A leucine on the face of a helix, flanked by other nonpolar side chains and close to an arginine and a lysine, marked the center of this site. The target was a resolvase/invertase-type recombinase catalytic domain-containing protein, possibly just one domain of it, and the binder was a 66-residue minibinder.

Target sequence: MENNIVNVYGYIRVSTEGQVKQGYSLAEQRAEIEKYCSSKSYNLIEIFKDEGISGAKANEDEMSIERDGLLDMLTTLKENKIQYIVVLSTNRLWRSELVKVLLHRELKKNNVDIKAINRPNYSVYTQNPSSN

Starting binder: SEAEIMRGFSSEGKFVFRLLLLMSDDAEGRRLVARMVAQMRDPEERRRLQRVLLLADREIRRRAAQ

Computed backbone of the complex, before any changes:
Amino acid sequence: MENNIVNVYGYIRVSTEGQVKQGYSLAEQRAEIEKYCSSKSYNLIEIFKDEGISGAKANEDEMSIERDGLLDMLTTLKENKIQYIVVLSTNRLWRSELVKVLLHRELKKNNVDIKAINRPNYSVYTQNPSSN
Amino acid sequence: SEAEIMRGFSSEGKFVFRLLLLMSDDAEGRRLVARMVAQMRDPEERRRLQRVLLLADREIRRRAAQ
């Protein structure tokens, strides 16, 4: 049934700070993506993740988080057939316009779209400037 | 050798370097990465990554000529 299978990756981003809630946040993000994929009958192959150094300040900064998980995911997309990247929101993937443009370009190159749980109408292919 | 090149970089530098590798066959993608490099706050990392961009472009041209 290979033509009917929707293969997807998930991506999560969490703080690695010693804060109590970071373990709950990681498990909850994973559970939300798993629940979403199950409800859509998506084949969730892998969830990639990145962890920051300073979750205690509650500031998010692309430069304060190791992004190896994101880059590994993008590299794997070049060699595997994936239809969607599932995230809780697009701000897990980017916070700057340049990173957004680069990711949109890379995803389009590989015929991949984004499914954002908090914004179900989001698409890389609508080229809607109102998204972050 | 990629790991050896990255060992001197901050998290920002490593991210940008790996984006450059991902864009190896994408000249427009590399131009976008060059814009990211130009916006980096650390002038030493900026200079190092500009050199990496130059060397990558030379390597791509060398391979295309084979």

That leucine was the target's Leu102. Initially, binder helix 3 lay against it, while helix 2 ran past target Arg67 and Leu71. All structures and effects here came from comparing computed predictions, not from measurements. Each trial was judged against the baseline, meaning the best design up to that point.

## Trial 1: positions 19 and 29

The substitution p.Leu19Pro replaced a helix 2 leucine resting on target Leu71, and p.Gly29Ala replaced a helix 3 glycine that grazed target Leu102 and Arg105. With both, the binder was predicted to bind far less tightly. No reliable pose emerged. Proline probably disrupted helix 2, although the pairing prevented assigning blame.

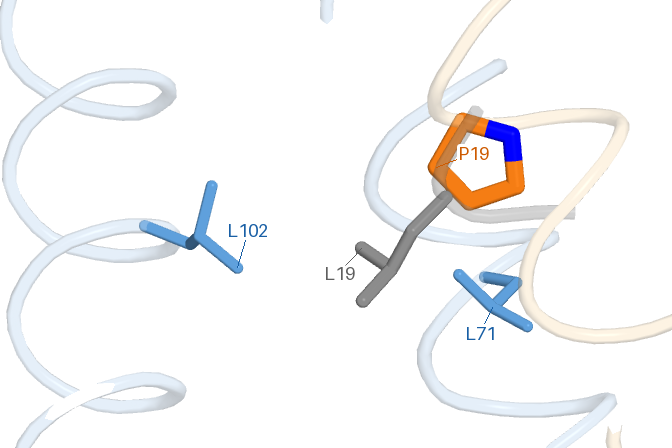
p.Leu19Pro overlaid on the earlier pose, with the old side chain gray, the new one orange, and target Leu71 and Leu102 blue. Only one of the repeated predictions is pictured each time, with dashes for its possible hydrogen bonds; the text counts only contacts that most of the models share.

## Trial 2: position 35

One change was made to the binder: p.Arg35Pro, at a helix 3 residue touching target Leu98. The predicted outcome for binding was a decline. Proline still touched Leu98, so the cost may have come from straining the helix, since proline cannot donate a backbone hydrogen bond.

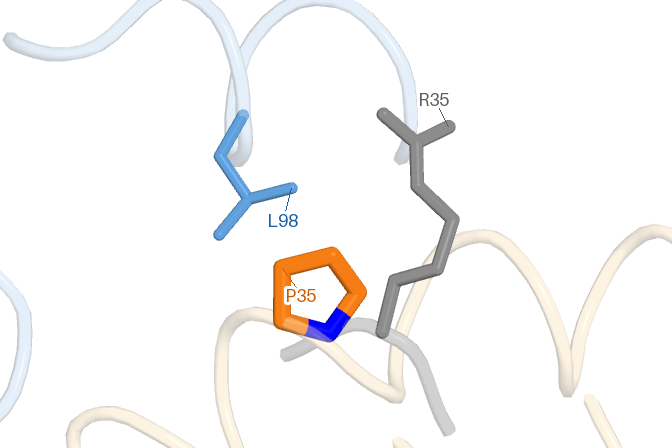
p.Arg35Pro beside target Leu98.

## Trial 3: positions 26 and 35

Here p.Asp26Asn neutralized a loop residue salt-bridged to target Arg105 and Lys109, and p.Arg35Lys altered the side chain on target Leu98. This variant's modelled hold on the target was much weaker, and it could not be placed confidently. Losing the acid beside two basic residues was a plausible cause, though it was not tested alone.

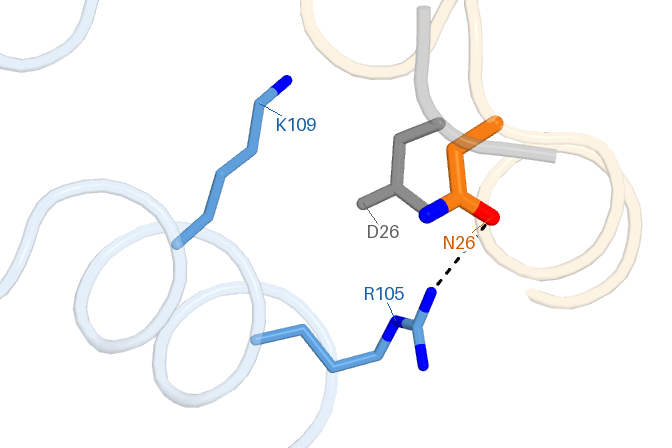
p.Asp26Asn with target Arg105 and Lys109.

## Trial 4: position 12

The substitution p.Glu12Arg reversed the charge of a helix 2 residue lying against target Met63. With it, the binder was predicted to bind about as tightly as before. Arginine kept that contact, reached target Ser64 and formed a salt bridge with target Asp61. The additions brought no evident gain, and the baseline stayed.

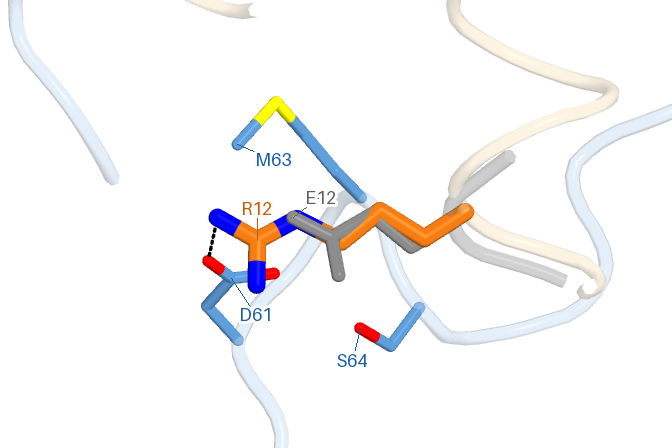
p.Glu12Arg with target Asp61, Met63 and Ser64.

## Trial 5: position 11

The next change was p.Ser11Glu, at a helix 2 serine hydrogen-bonded to target Glu66. The computed outcome was an improvement, and this became the baseline.

Glu11 itself found no stable partner, but the binder shifted. Its Glu12 left target Met63 for Ser96 and Val99, and its Val16 reached target Leu102, while its Leu19 and Leu22 lost target Leu71 and Glu106, respectively. The benefit presumably came from this repositioning.

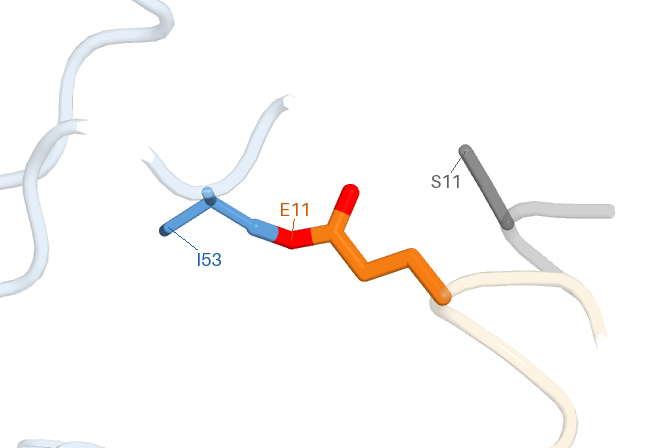
p.Ser11Glu near target Ile53, with the old binder overlaid on the new pose.

## Trial 6: positions 23 and 32

This trial combined p.Met23Gln, at a loop residue now on target Leu102, with p.Leu32Glu, at a helix 3 residue left without a consistent contact. The variant's predicted hold was much stronger, and both substitutions were carried forward.

Gln23 hydrogen-bonded to the backbone of target Leu102 and touched Glu106, while Glu32 lay against target Val101 and paired with Arg105. Binder Leu19 and Leu20 gained target Leu103 and Leu102, and binder Asp25 took over target Lys109 from Asp26, though Glu12 and Val16 lost some packing. Both new side chains plausibly suited the rim of a hydrophobic patch, offering methylenes for packing and a polar tip.

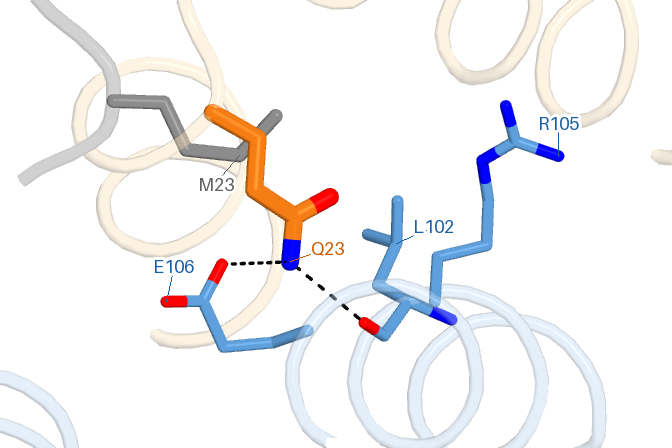
p.Met23Gln with target Leu102, Arg105 and Glu106.

## Trial 7: positions 23 and 25

In the loop, p.Gln23Tyr replaced the glutamine on target Leu102 and Glu106, and p.Asp25Arg replaced the partner of target Lys109. With these, the binder was expected to bind far less tightly. Tyr23 kept the backbone hydrogen bond, but Arg25 found no partner, and binder Leu19, Leu20 and Glu32 lost packing. Charge reversal near the lysine, the bulky ring, or both could have been responsible.

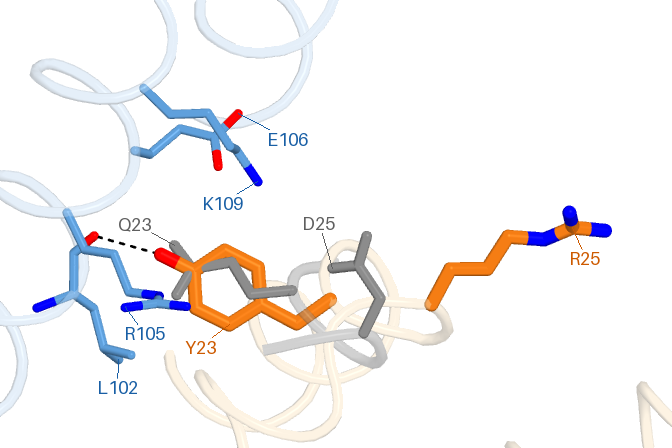
p.Gln23Tyr and p.Asp25Arg with target Leu102, Arg105, Glu106 and Lys109.

## Trial 8: positions 11 and 18

Two changes were made: p.Glu11Gln, where the baseline glutamate now paired with target Arg95, and p.Arg18Asn, where arginine paired with target Asp68 and touched Leu71. The predicted outcome was essentially no change, and neither was kept. Gln11 settled against target Ser64 and Ile65, and Asn18 stayed on Leu71. Both salt bridges seemed dispensable, although new packing elsewhere may have compensated.

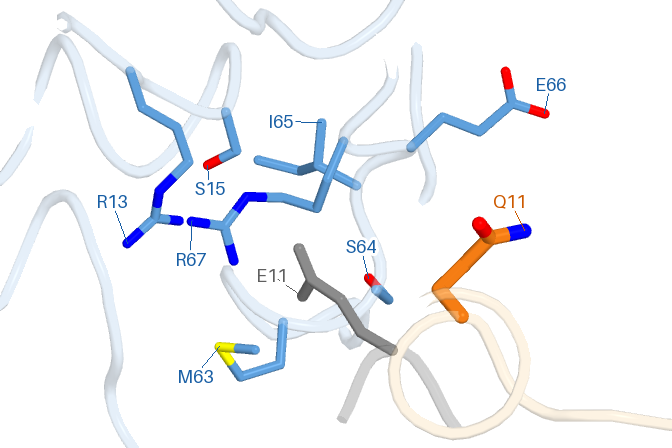
p.Glu11Gln amid target residues including Ser64, Ile65 and Glu66.

## Trial 9: positions 12 and 23

Here p.Glu12Ser shortened the residue hydrogen-bonded to target Ser96, and p.Gln23Met replaced the one bonded to the backbone of target Leu102. The variant's computed hold was weaker. Ser12 made no lasting contact, and Met23 lay against target Leu102 and Glu106 without a hydrogen bond. Either missing bond might have explained the decline.

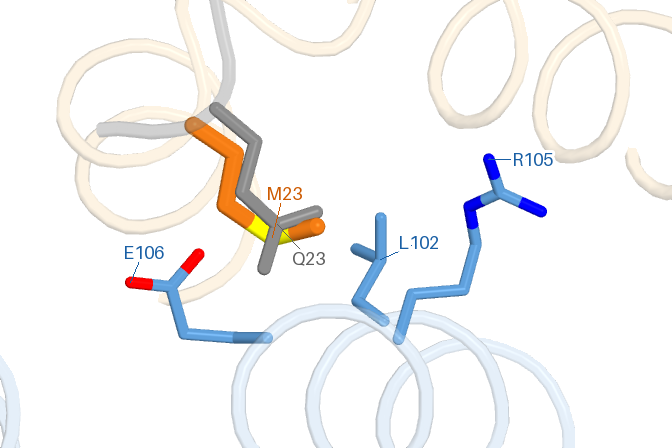
p.Gln23Met with target Leu102, Arg105 and Glu106.

## Trial 10: positions 12 and 23 again

The same partners of target Ser96 and Leu102 were changed by p.Glu12Arg and p.Gln23Met. With this pair, the binder was predicted to bind far less tightly. Arg12 only skimmed the target, Met23 touched target Leu102 and Arg105, and binder Leu20 came off Leu102. Arginine seemed less suitable than serine in this background, and its tolerance in trial 4 may have depended on the earlier pose.

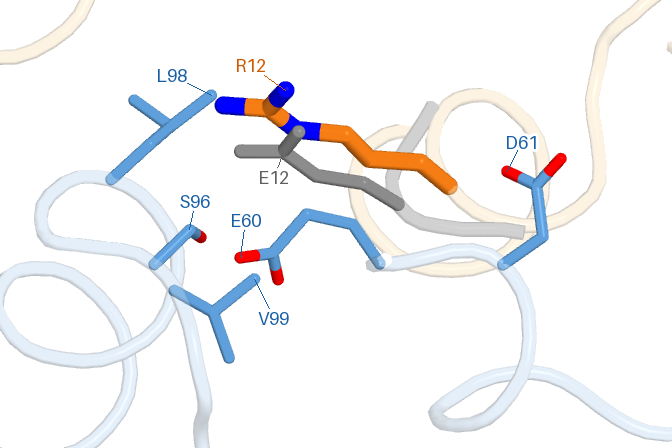
p.Glu12Arg with target Glu60, Asp61, Ser96, Leu98 and Val99.

## Trial 11: positions 26 and 33

The changes were p.Asp26Glu, at a loop acid paired with target Arg105, and p.Val33Arg, at a helix 3 valine on target Leu102. The modelled outcome was a large decline. Glu26 lost the salt bridge, while Arg33 lay across target Leu98 and Leu102 with its charge near Arg105. Binder Glu32 also lost Arg105, suggesting that the pair had upset the acidic cluster around that arginine.

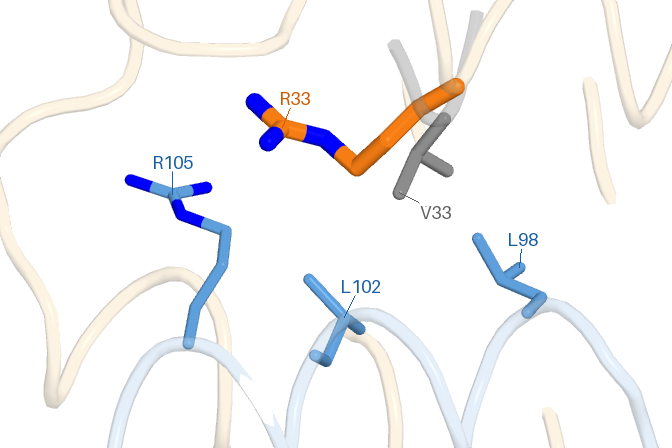
p.Val33Arg with target Leu98, Leu102 and Arg105.

## Trial 12: positions 14 and 15

On helix 2, p.Lys14Arg altered a residue that brushed target Ser64, and p.Phe15Glu removed a ring lying on target Arg67 and Leu70. The variant's predicted hold was stronger, making it the baseline.

Glu15 formed salt bridges with target Arg13 and Arg67 and rested against Arg67 and Val99, whereas Arg14 merely grazed target Met63. An acid between two arginines looked the likelier source of the gain, but neither substitution was tried alone.

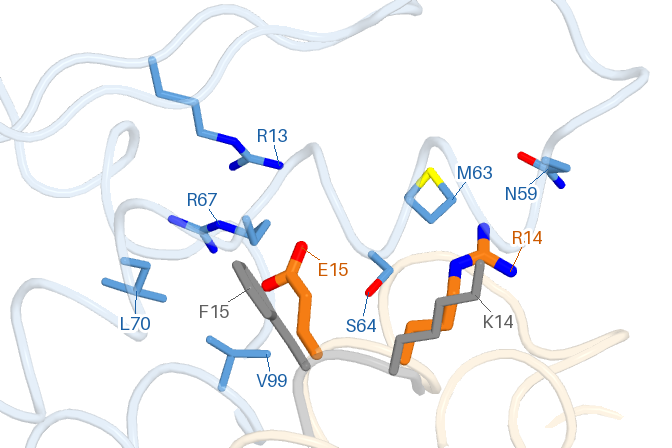
p.Phe15Glu and p.Lys14Arg with target residues including Arg13, Met63, Arg67 and Val99.

## Trial 13: position 11

The substitution p.Glu11Asp shortened an acid that now bridged target Arg13 and Arg95 while sitting near Glu66. With it, the binder was expected to bind about as tightly, so the baseline stood. Asp11 lost both bridges and approached another acid, target Glu62, while binder Glu15 lost Arg13. These pairings apparently contributed little on balance.

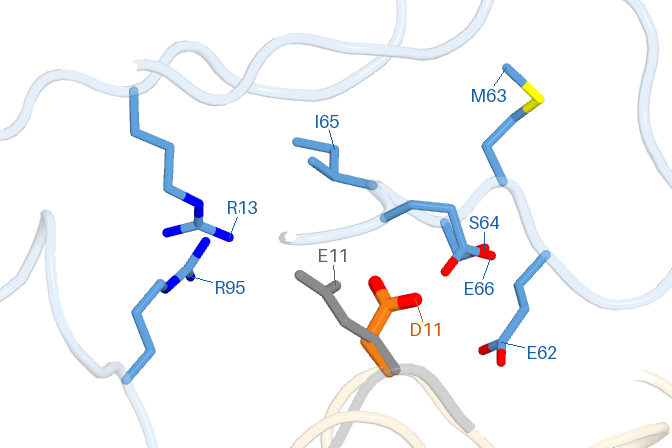
p.Glu11Asp with target residues including Arg13, Glu62, Glu66 and Arg95.

## Trial 14: positions 14 and 49

The binder received p.Arg14Phe, at the residue grazing target Met63, and p.Leu49Ala, at a helix 4 leucine on target Leu98. The predicted outcome was a decline. The binder moved, with Phe14 meeting target Ile53, Ala49 hardly reaching Leu98, and Glu15 separating from target Arg67. Either of those losses could have outweighed the new aromatic contact.

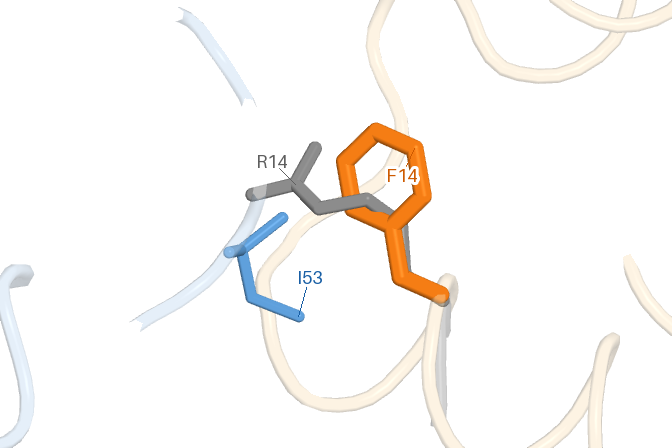
p.Arg14Phe near target Ile53, with the old binder overlaid on the new pose.

## Trial 15: positions 4 and 28

Here p.Glu4Leu changed a helix 1 residue with no regular target contact, and p.Glu28Asp shortened a helix 3 acid paired with target Arg105. The variant's computed hold was about unchanged, and it was not adopted. Leu4 stayed unengaged and Asp28 scarcely reached Arg105, which binder Asp26 and Glu32 perhaps already served well enough.

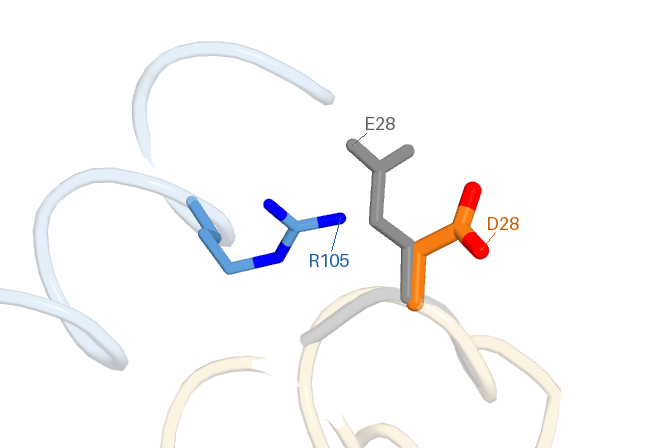
p.Glu28Asp beside target Arg105.

## Trial 16: positions 11 and 29

This trial paired p.Glu11Pro, at the acid bridging target Arg13 and Arg95, with p.Gly29Ala, at the glycine skimming target Leu102 and Arg105. With both, predicted binding was about as tight, and the baseline was retained. Pro11 only brushed target Met63, and Ala29 kept glycine's light contacts. Proline was probably tolerated because it sat near the start of helix 2. Alanine's acceptance here also pointed toward Pro19 as the problem in trial 1.

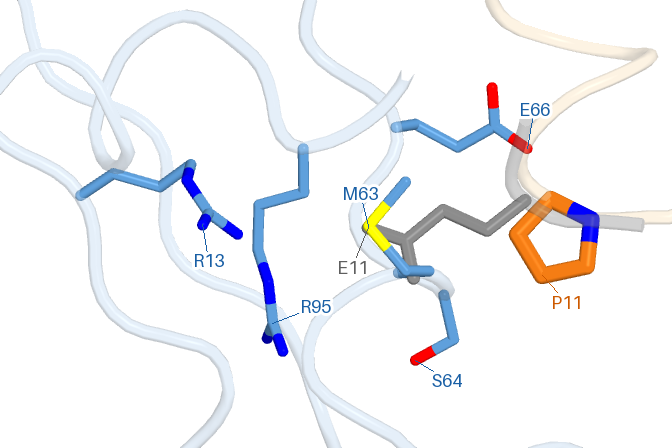
p.Glu11Pro with target Arg13, Met63, Ser64, Glu66 and Arg95.

## Trial 17: positions 29 and 36

The changes were p.Gly29Ala, again beside target Leu102 and Arg105, and p.Met36Glu, at a helix 3 methionine covering target Glu97, Leu98 and Val101. The modelled outcome was no real change, and neither was kept. Ala29 remained marginal and Glu36 retained only Leu98. The contacts did not explain why the lost packing cost so little.

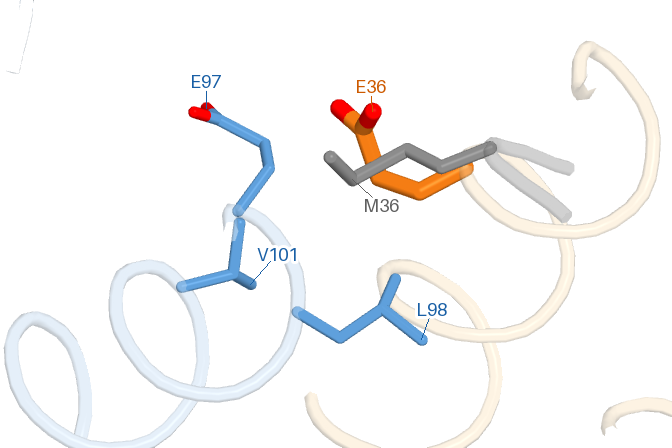
p.Met36Glu with target Glu97, Leu98 and Val101.

## What the predictions favored

The best design came from trial 12 and carried p.Ser11Glu, p.Lys14Arg, p.Phe15Glu, p.Met23Gln and p.Leu32Glu. Its predicted binding was far better than the starting binder's, with a confidently modelled interface.

Final binder: SEAEIMRGFSEEGREVFRLLLLQSDDAEGRREVARMVAQMRDPEERRRLQRVLLLADREIRRRAAQ

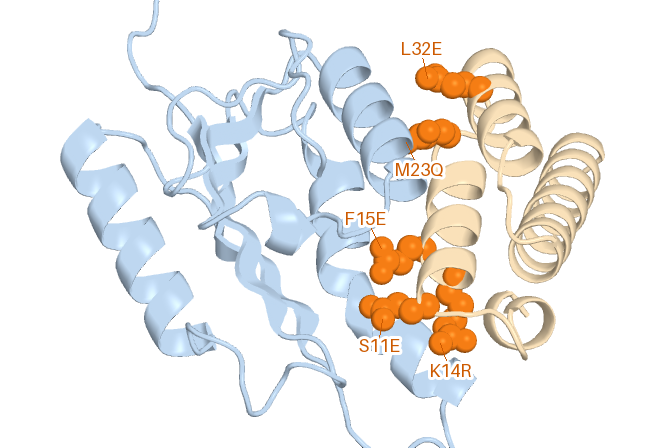
The whole final complex, with the target pale blue, the binder pale orange, and side chains that differ from the start as orange spheres.

The predictions favored a nonpolar center with a largely acidic rim. Binder Leu19, Leu20 and Val33 covered target Leu102, while binder Val16, Val37, Met40 and Leu49 gathered around target Leu98. At the rim, the preferred design placed acids at binder positions 26 and 32 for target Arg105, at 25 for Lys109, and at 15 for Arg67. Binder Gln23 and Glu12 added hydrogen bonds to the target's Leu102 backbone and to Ser96. Most of these preferences were inferred from paired substitutions or contacts alone.

Binder positions 11, 18, 28, 29 and 36 tolerated some change, even when a salt bridge disappeared. The predictions argued against proline well inside helices 2 and 3, arginine facing target Arg105 or Lys109, and combinations that gave up Asp26, Gln23 or Leu49 of the binder.